Side-chain preferences of a nanobody against a minor tail protein

The starting design is a nanobody that lies against a helical face of a minor tail protein, using all three CDR loops and part of its framework. Its structures are computed, and every statement about binding rests on a prediction for the interface, with nothing measured.

The target, possibly one domain of the protein, is: MDEVFTPLDDLRTPLEITNRMQWVLHYLRKATYVINELRDDFVEKKNAYLKASKTFQISIAGQGSREDRENRAQIEHWELYEAMTVAEKALQFAREKKSDLEAELSAIQSETKLVIAEQQLAGRIGA

The starting nanobody, numbered sequentially without an antibody scheme, is: DVQLQASGGGSVQAGGSLRLSCVASQNNMDDYAMGWYRQVPGSQRERVALIFRRYISYAGSVEGRFTISRDNAKNSIYLQMNNLKPEDSAVYYCRANGDGSYWGQGTQVTVSS

A model of the two together, with the target as the first chain:
């Protein structure tokens, strides 16, 4: 789904609009629960990295600058750091998909107004 | 609603292996964040593994020993548990998060010294 903020190009039938709206709403509900699970996972990975990193930094207190110690801690616990960043990427992907769906819902609402206006005009000028 | 049926628990000596299965009542489980949790009496449930599409995550305590997998044709996820330790003893639950949050019934895993 790659059409966030795309203008409505063509009028669709009321059935097509309804089917797409139902699809979008279905996945918006799913995104909430998936985001919650991925957020918990990211927090766990972040806390694991922070605990290991800060424990290491305490063991080298007074050596080098603060930035030097932070860099050394990240290298020392690279696997935990990587697990945290991969979990963050998964969470961001789910958040971006939700944002795309919200933008599409807004576009569908505008499309619905256009379709209703076309139906009202057709009724006024019908045969 | 999704109904989940977990199985495959049992008793095993330390160092042994078990494979848990969880069958879902509905198709399209790729759209769900699914996982395995475990609980020791008196404690909160702890997630041990998570699968969502291609993303897989493990708790640190089971990394390298447990493997989660998904078989969409069978609407199932699995947890292969190797090199089991007494601290892995718990009731294991499968979970699916998607259009709601759903839990299976627990299956007991007991690891003796």
């Amino acid at each position: 789904m790659d059409e966030v903020f795309t203008p409505l190009d063509d009028l669709r039938t009321p059935l097509e609009i309804t089917n797409r709206m139902q699809w979008v709403l279905h996945y918006l509900r799913k995104a909430t629960y998936v985001i919650n699970e991925l957020r918990d996972d990211f927090v766990e990975k972040k806390n694991a990295y922070l605990k290991a990193s800060k424990t290491f930094q305490i063991s080298i207190a007074g050596q080098g600058s603060r930035e030097d110690r932070e860099n050394r801690a990240q290298i020392e616990h690279w696997e935990l750091y990587e697990a945290m960043t991969v979990a963050e990427k998964a969470l961001q992907f789910a958040r971006e998909k939700k944002s795309d769906l919200e933008a599409e819902l807004s576009a569908i609402q505008s499309e619905t107004k256009l379709v209703i206006a076309e139906q009202q005009l057709a009724g006024r000028i019908g045969a | 609603d999704v109904q989940l049926q977990a199985s495959g628990g049992g008793s095993v000596q330390a160092g042994g292996s078990l494979r848990l299965s969880c069958v879902a009542s509905q198709n399209n489980m790729d759209d769900y964040a699914m996982g395995w949790y475990r609980q020791v009496p008196g404690s909160q449930r702890e997630r041990v593994a998570l699968i969502f599409r291609r993303y897989i995550s493990y708790a640190g305590s089971v990394e390298g020993r447990f493997t989660i997998s998904r078989d969409n044709a069978k609407n199932s996820i699995y947890l292969q548990m190797n090199n089991l330790k007494p601290e892995d003893s718990a009731v294991y639950y499968c979970r699916a998060n998607g259009d709601g949050s759903y839990w299976g019934q627990g299956t007991q895993v007991t690891v003796s010294s």

CDR1 and CDR3 sit near target Y27, R29, K30 and Y33. Binder R47 and R95 form salt bridges with an acidic stripe of target E37, D41 and E44, while CDR2 covers a hydrophobic patch around target V34, L38 and A90.

The first variant, N97S in CDR3, is predicted to be helpful and becomes the running best. The asparagine packs on target Y33 and hydrogen bonds to E37, whereas serine only grazes these residues and V34. Binder A33 also loses its packing on target V34. The contacts do not explain the gain.

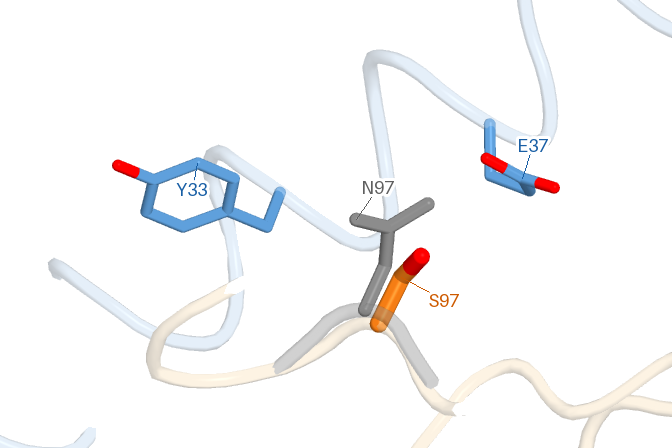
N97S beside target Y33 and E37, with the old side chain gray, the new one orange and target residues blue. These views use one predicted model apiece and draw its polar contacts as dashes; some don't hold up in repeat predictions, and the text doesn't count them.

With F52W in CDR2, predicted affinity increases, and the edit is carried forward. Tryptophan keeps the phenylalanine's contacts with target V34 and L38 and adds F93 and A94, so the larger ring probably buries more of the hydrophobic patch. Binder R53 now lies near the like charge of target K97.

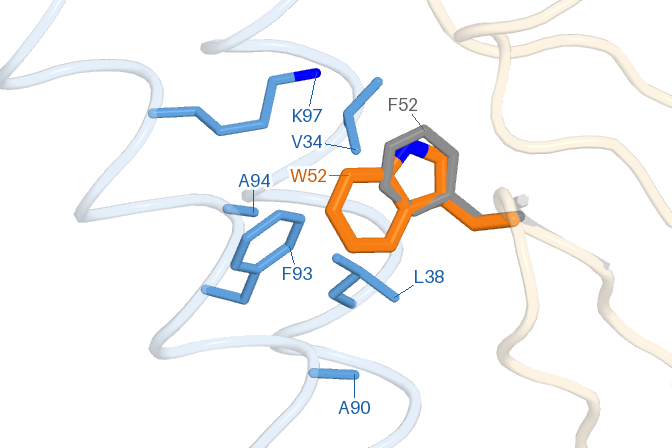
F52W with target V34, L38, A90, F93, A94 and K97.

Y55N, also in CDR2, comes out behind in the prediction. The tyrosine packs against target L38, D41, V86, A87 and A90 and hydrogen bonds to D41. Asparagine retains only A90, apparently being too small and polar to replace the ring.

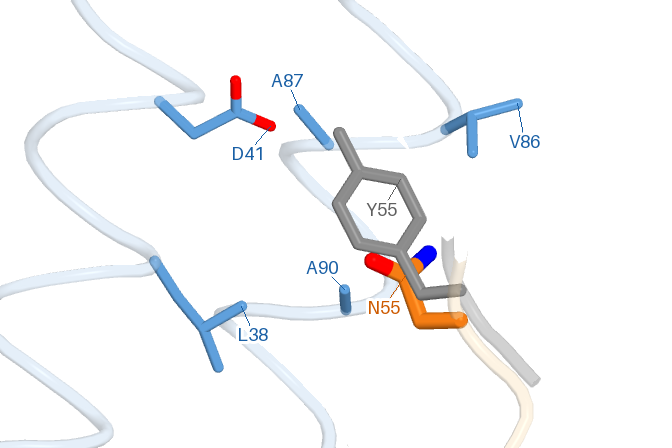
Y55N with target L38, D41, V86, A87 and A90.

R53M is predicted to be neutral and is not kept. Methionine removes the positive charge near target K97 and makes only marginal contact there, suggesting that any repulsion costs little.

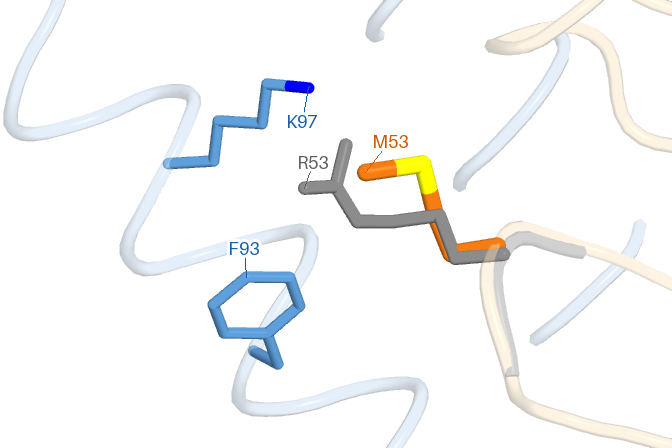
R53M with target F93 and K97.

W52L lowers predicted affinity sharply. In place of the tryptophan's packing on target V34, L38, F93 and A94, leucine meets W78 in a different pose. A smaller aliphatic side chain seems unable to hold the patch that both aromatic residues occupy.

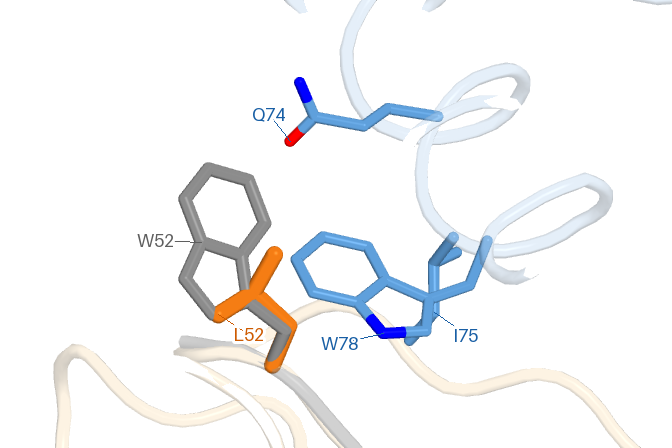
W52L with target Q74, I75 and W78, the old binder laid onto the new pose.

In CDR1, D31T leaves predicted affinity about the same. In the running best the aspartate simply packs on target K30; threonine hydrogen bonds to that lysine and packs on Y27. The exchange brings no clear advantage, and aspartate stays.

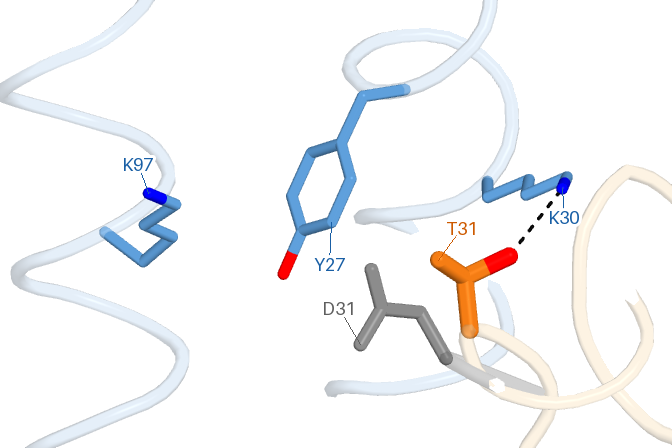
D31T with target Y27, K30 and K97.

S57D in CDR2 is predicted to be strongly deleterious. Serine hydrogen bonds to target D41 and K45, but the variant has no reliable pose from which to read contacts. A plausible cause is that aspartate replaces a hydrogen bond donor with a negative charge beside D41.

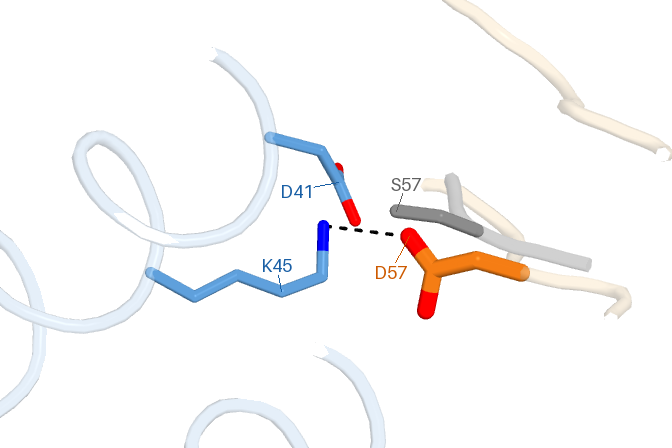
S57D with target D41 and K45.

The prediction puts Y55K far behind. The model cannot place this variant with confidence, so its contacts are unknown. Lysine could in principle pair with target D41, but it lacks the flat ring that covers L38, V86, A87 and A90, which probably matters more.

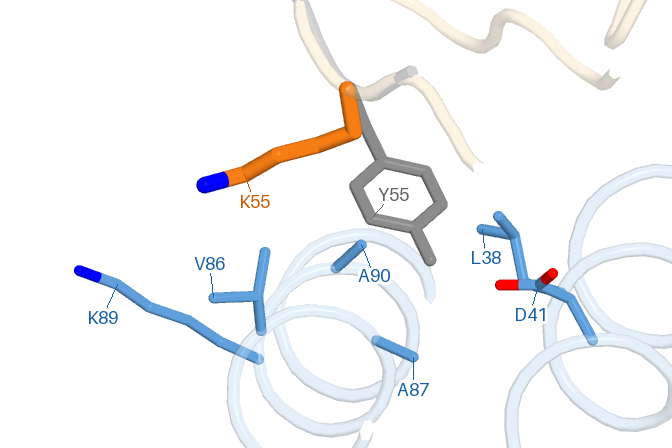
Y55K laid onto the earlier design's pose, with target L38, D41, V86, A87, K89 and A90.

S101L in CDR3 is predicted to be harmless, and is not carried forward. Serine lightly brushes target Y33, while leucine packs on E82 in another pose. Because the whole binder moves, this says little about leucine at the original site.

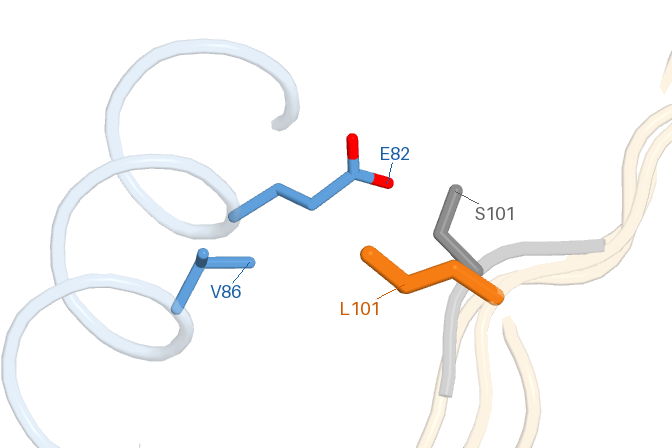
S101L with target E82 and V86, the old binder laid onto the new pose.

At the same position, S101N makes no clear difference to predicted affinity. Asparagine packs more fully on target Y33, but a hydrogen bond between binder S97 and target E37, present in this model of the running best, disappears. The two changes may cancel, and serine remains.

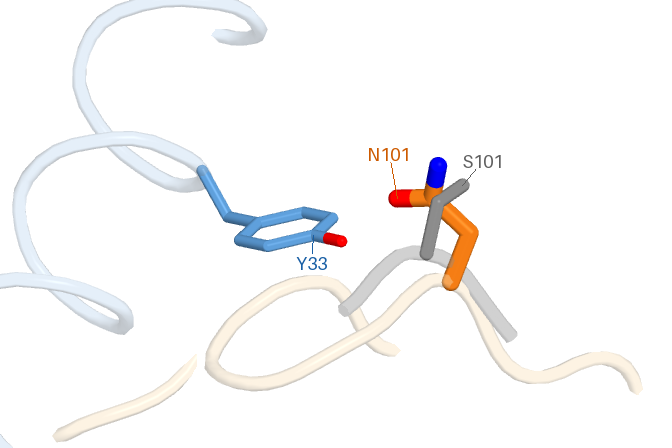
S101N with target Y33.

D31G comes out level in the prediction and is set aside. Glycine gives up the packing on target K30 and merely skims K30 and V34. Together with the threonine variant, this suggests that binder position 31 needs neither a charge nor a side chain.

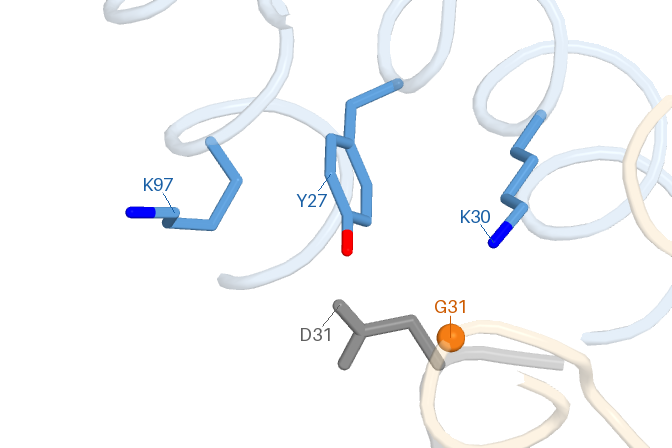
D31G with target Y27, K30 and K97.

For G98T in CDR3 the prediction is again neutral, so glycine stays. Both residues lie loosely against target R29, K30 and Y33, and threonine drops a faint contact with V34. Binder Y32 also stops packing on target K30, at no evident cost.

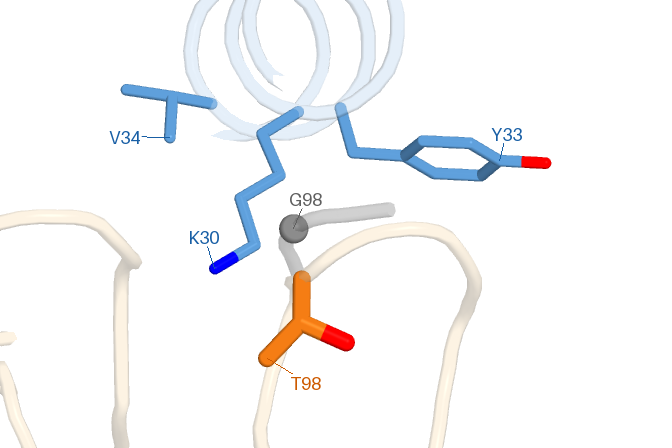
G98T with target K30, Y33 and V34.

Predicted affinity decreases with S57H. The serine's hydrogen bonds to target D41 and K45 are lost, and histidine packs on I75 and E76 in an altered pose. As neither aspartate nor histidine substitutes well, the site appears to suit a small, uncharged hydroxyl.

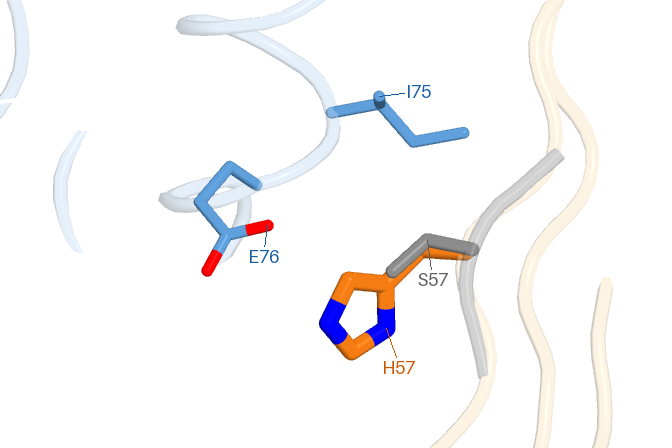
S57H with target I75 and E76, the old binder laid onto the new pose.

The neighbouring edit Y58K is predicted to be harmless but is not adopted. Both residues hydrogen bond to target K45 through the backbone, which probably explains why the side chain matters so little.

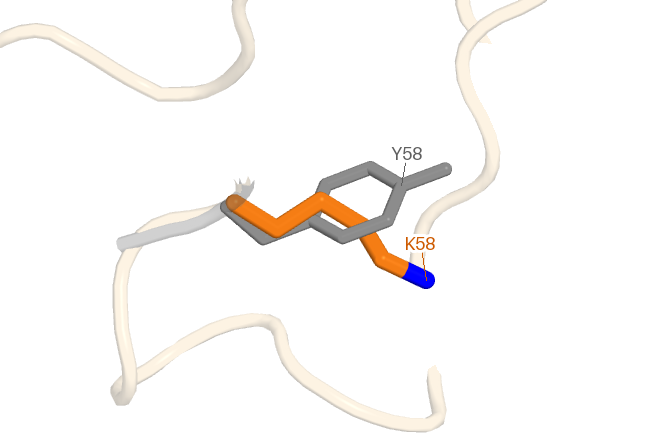
Y58K, with no target residue close enough to be drawn.

L50R in CDR2 is predicted to be harmful. Leucine packs against target E37 and D41, where a positive charge might seem welcome. Instead the binder shifts, and arginine packs on target I75 and W78, hydrogen bonds to the I75 backbone and forms a salt bridge with E79. The original site may lack room for it.

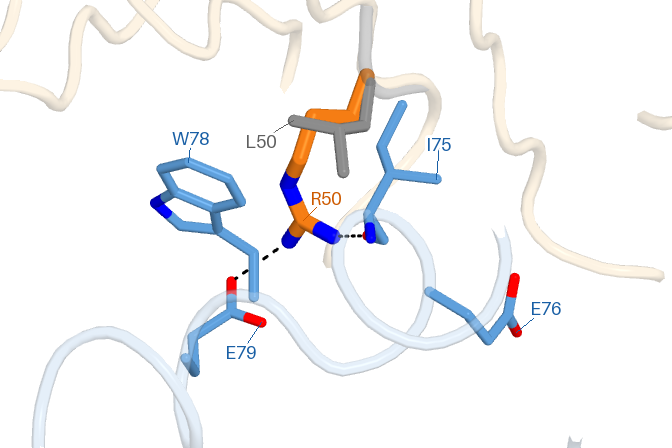
L50R with target I75, E76, W78 and E79, the old binder laid onto the new pose.

L50H falls far behind in the prediction. The packing on target E37 and D41 again gives way to another pose, with histidine against I75 and W78. A rigid, polar ring seems a poor match for the space leucine fills.

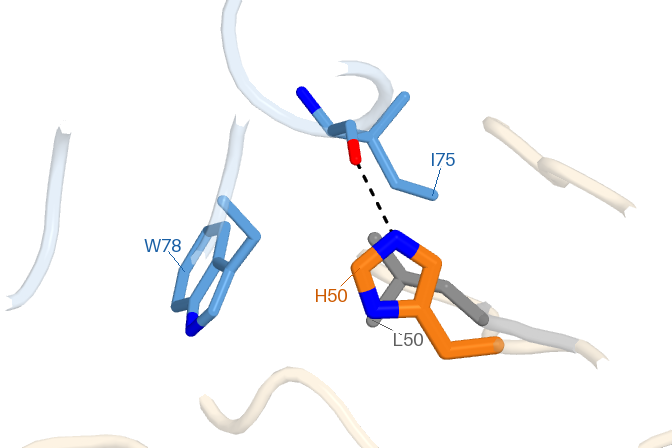
L50H with target I75 and W78, the old binder laid onto the new pose.

Y32S in CDR1 comes out ahead in the prediction and becomes the running best. Tyrosine packs on target K30, whereas serine has only glancing contact with K30 and V34. Removing bulk may let the loop settle more easily, although the contacts themselves do not account for the improvement.

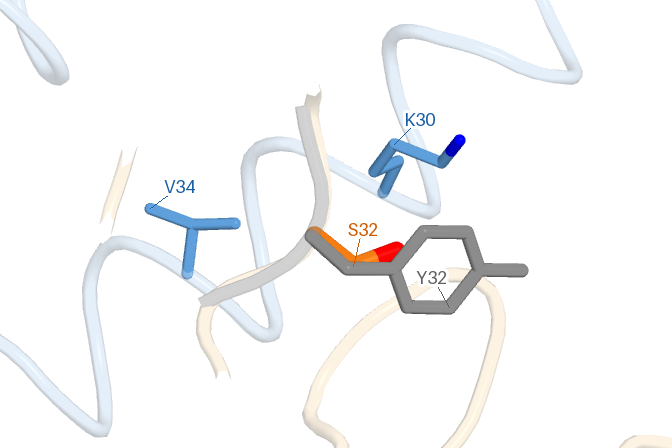
Y32S with target K30 and V34.

L50I brings a large drop in predicted affinity. Isoleucine leaves the leucine's site on target E37 and D41 and packs on I75 and W78 in a changed pose. Since the two are equally large and similarly hydrophobic, shape is the likely issue. Arginine, histidine and isoleucine may each fail to reproduce leucine's particular fit.

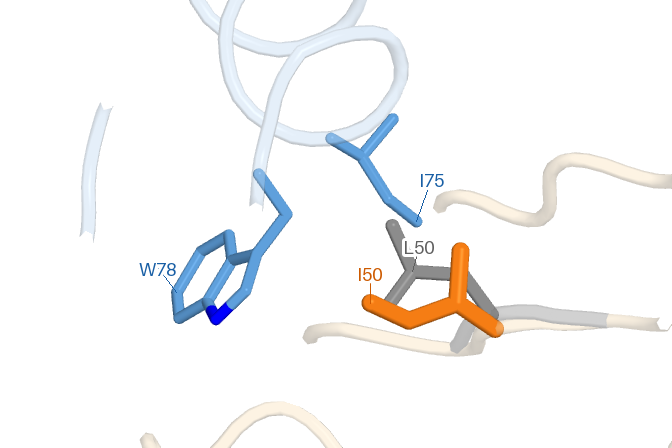
L50I with target I75 and W78, the old binder laid onto the new pose.

The best design overall carries N97S, F52W and Y32S. It is predicted to bind far better than the start, and its interface is modelled with confidence. In that model binder S97 packs on target Y33 and hydrogen bonds to E37, and binder R53 packs on target F93.

Its sequence is: DVQLQASGGGSVQAGGSLRLSCVASQNNMDDSAMGWYRQVPGSQRERVALIWRRYISYAGSVEGRFTISRDNAKNSIYLQMNNLKPEDSAVYYCRASGDGSYWGQGTQVTVSS

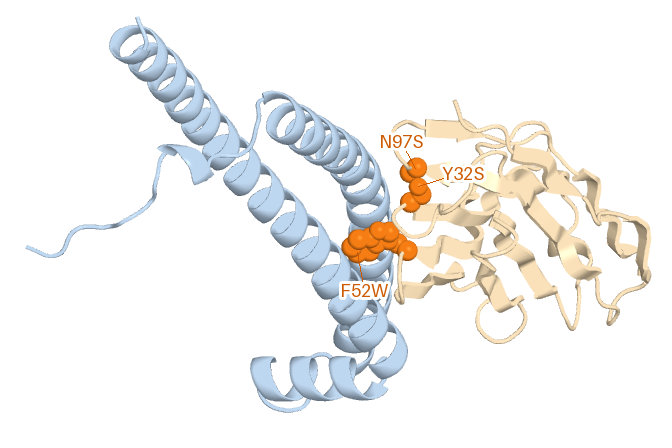
The final complex, with the target pale blue, the binder pale orange and side chains that differ from the start as orange spheres.

Against this target, the predictions favor an interface built on CDR2. They prefer a large aromatic at binder position 52, best of all tryptophan, over target V34, L38, F93 and A94, and tyrosine at binder 55, whose ring covers the adjoining surface while it hydrogen bonds to target D41. Leucine at binder 50 fits against target E37 and D41, and serine at binder 57 bridges target D41 and K45. Binder Y37, R47 and R95 supply polar partners for the acidic stripe, though no variant tests them.

Serine is favored over the larger starting residues at binder positions 32 and 97, while positions 31, 53, 58, 98 and 101 tolerate the edits tried without clear gain. The predictions argue against giving up the aromatic rings at binder 52 and 55, putting an acid or a bulkier residue at 57, and replacing leucine at 50, even with isoleucine.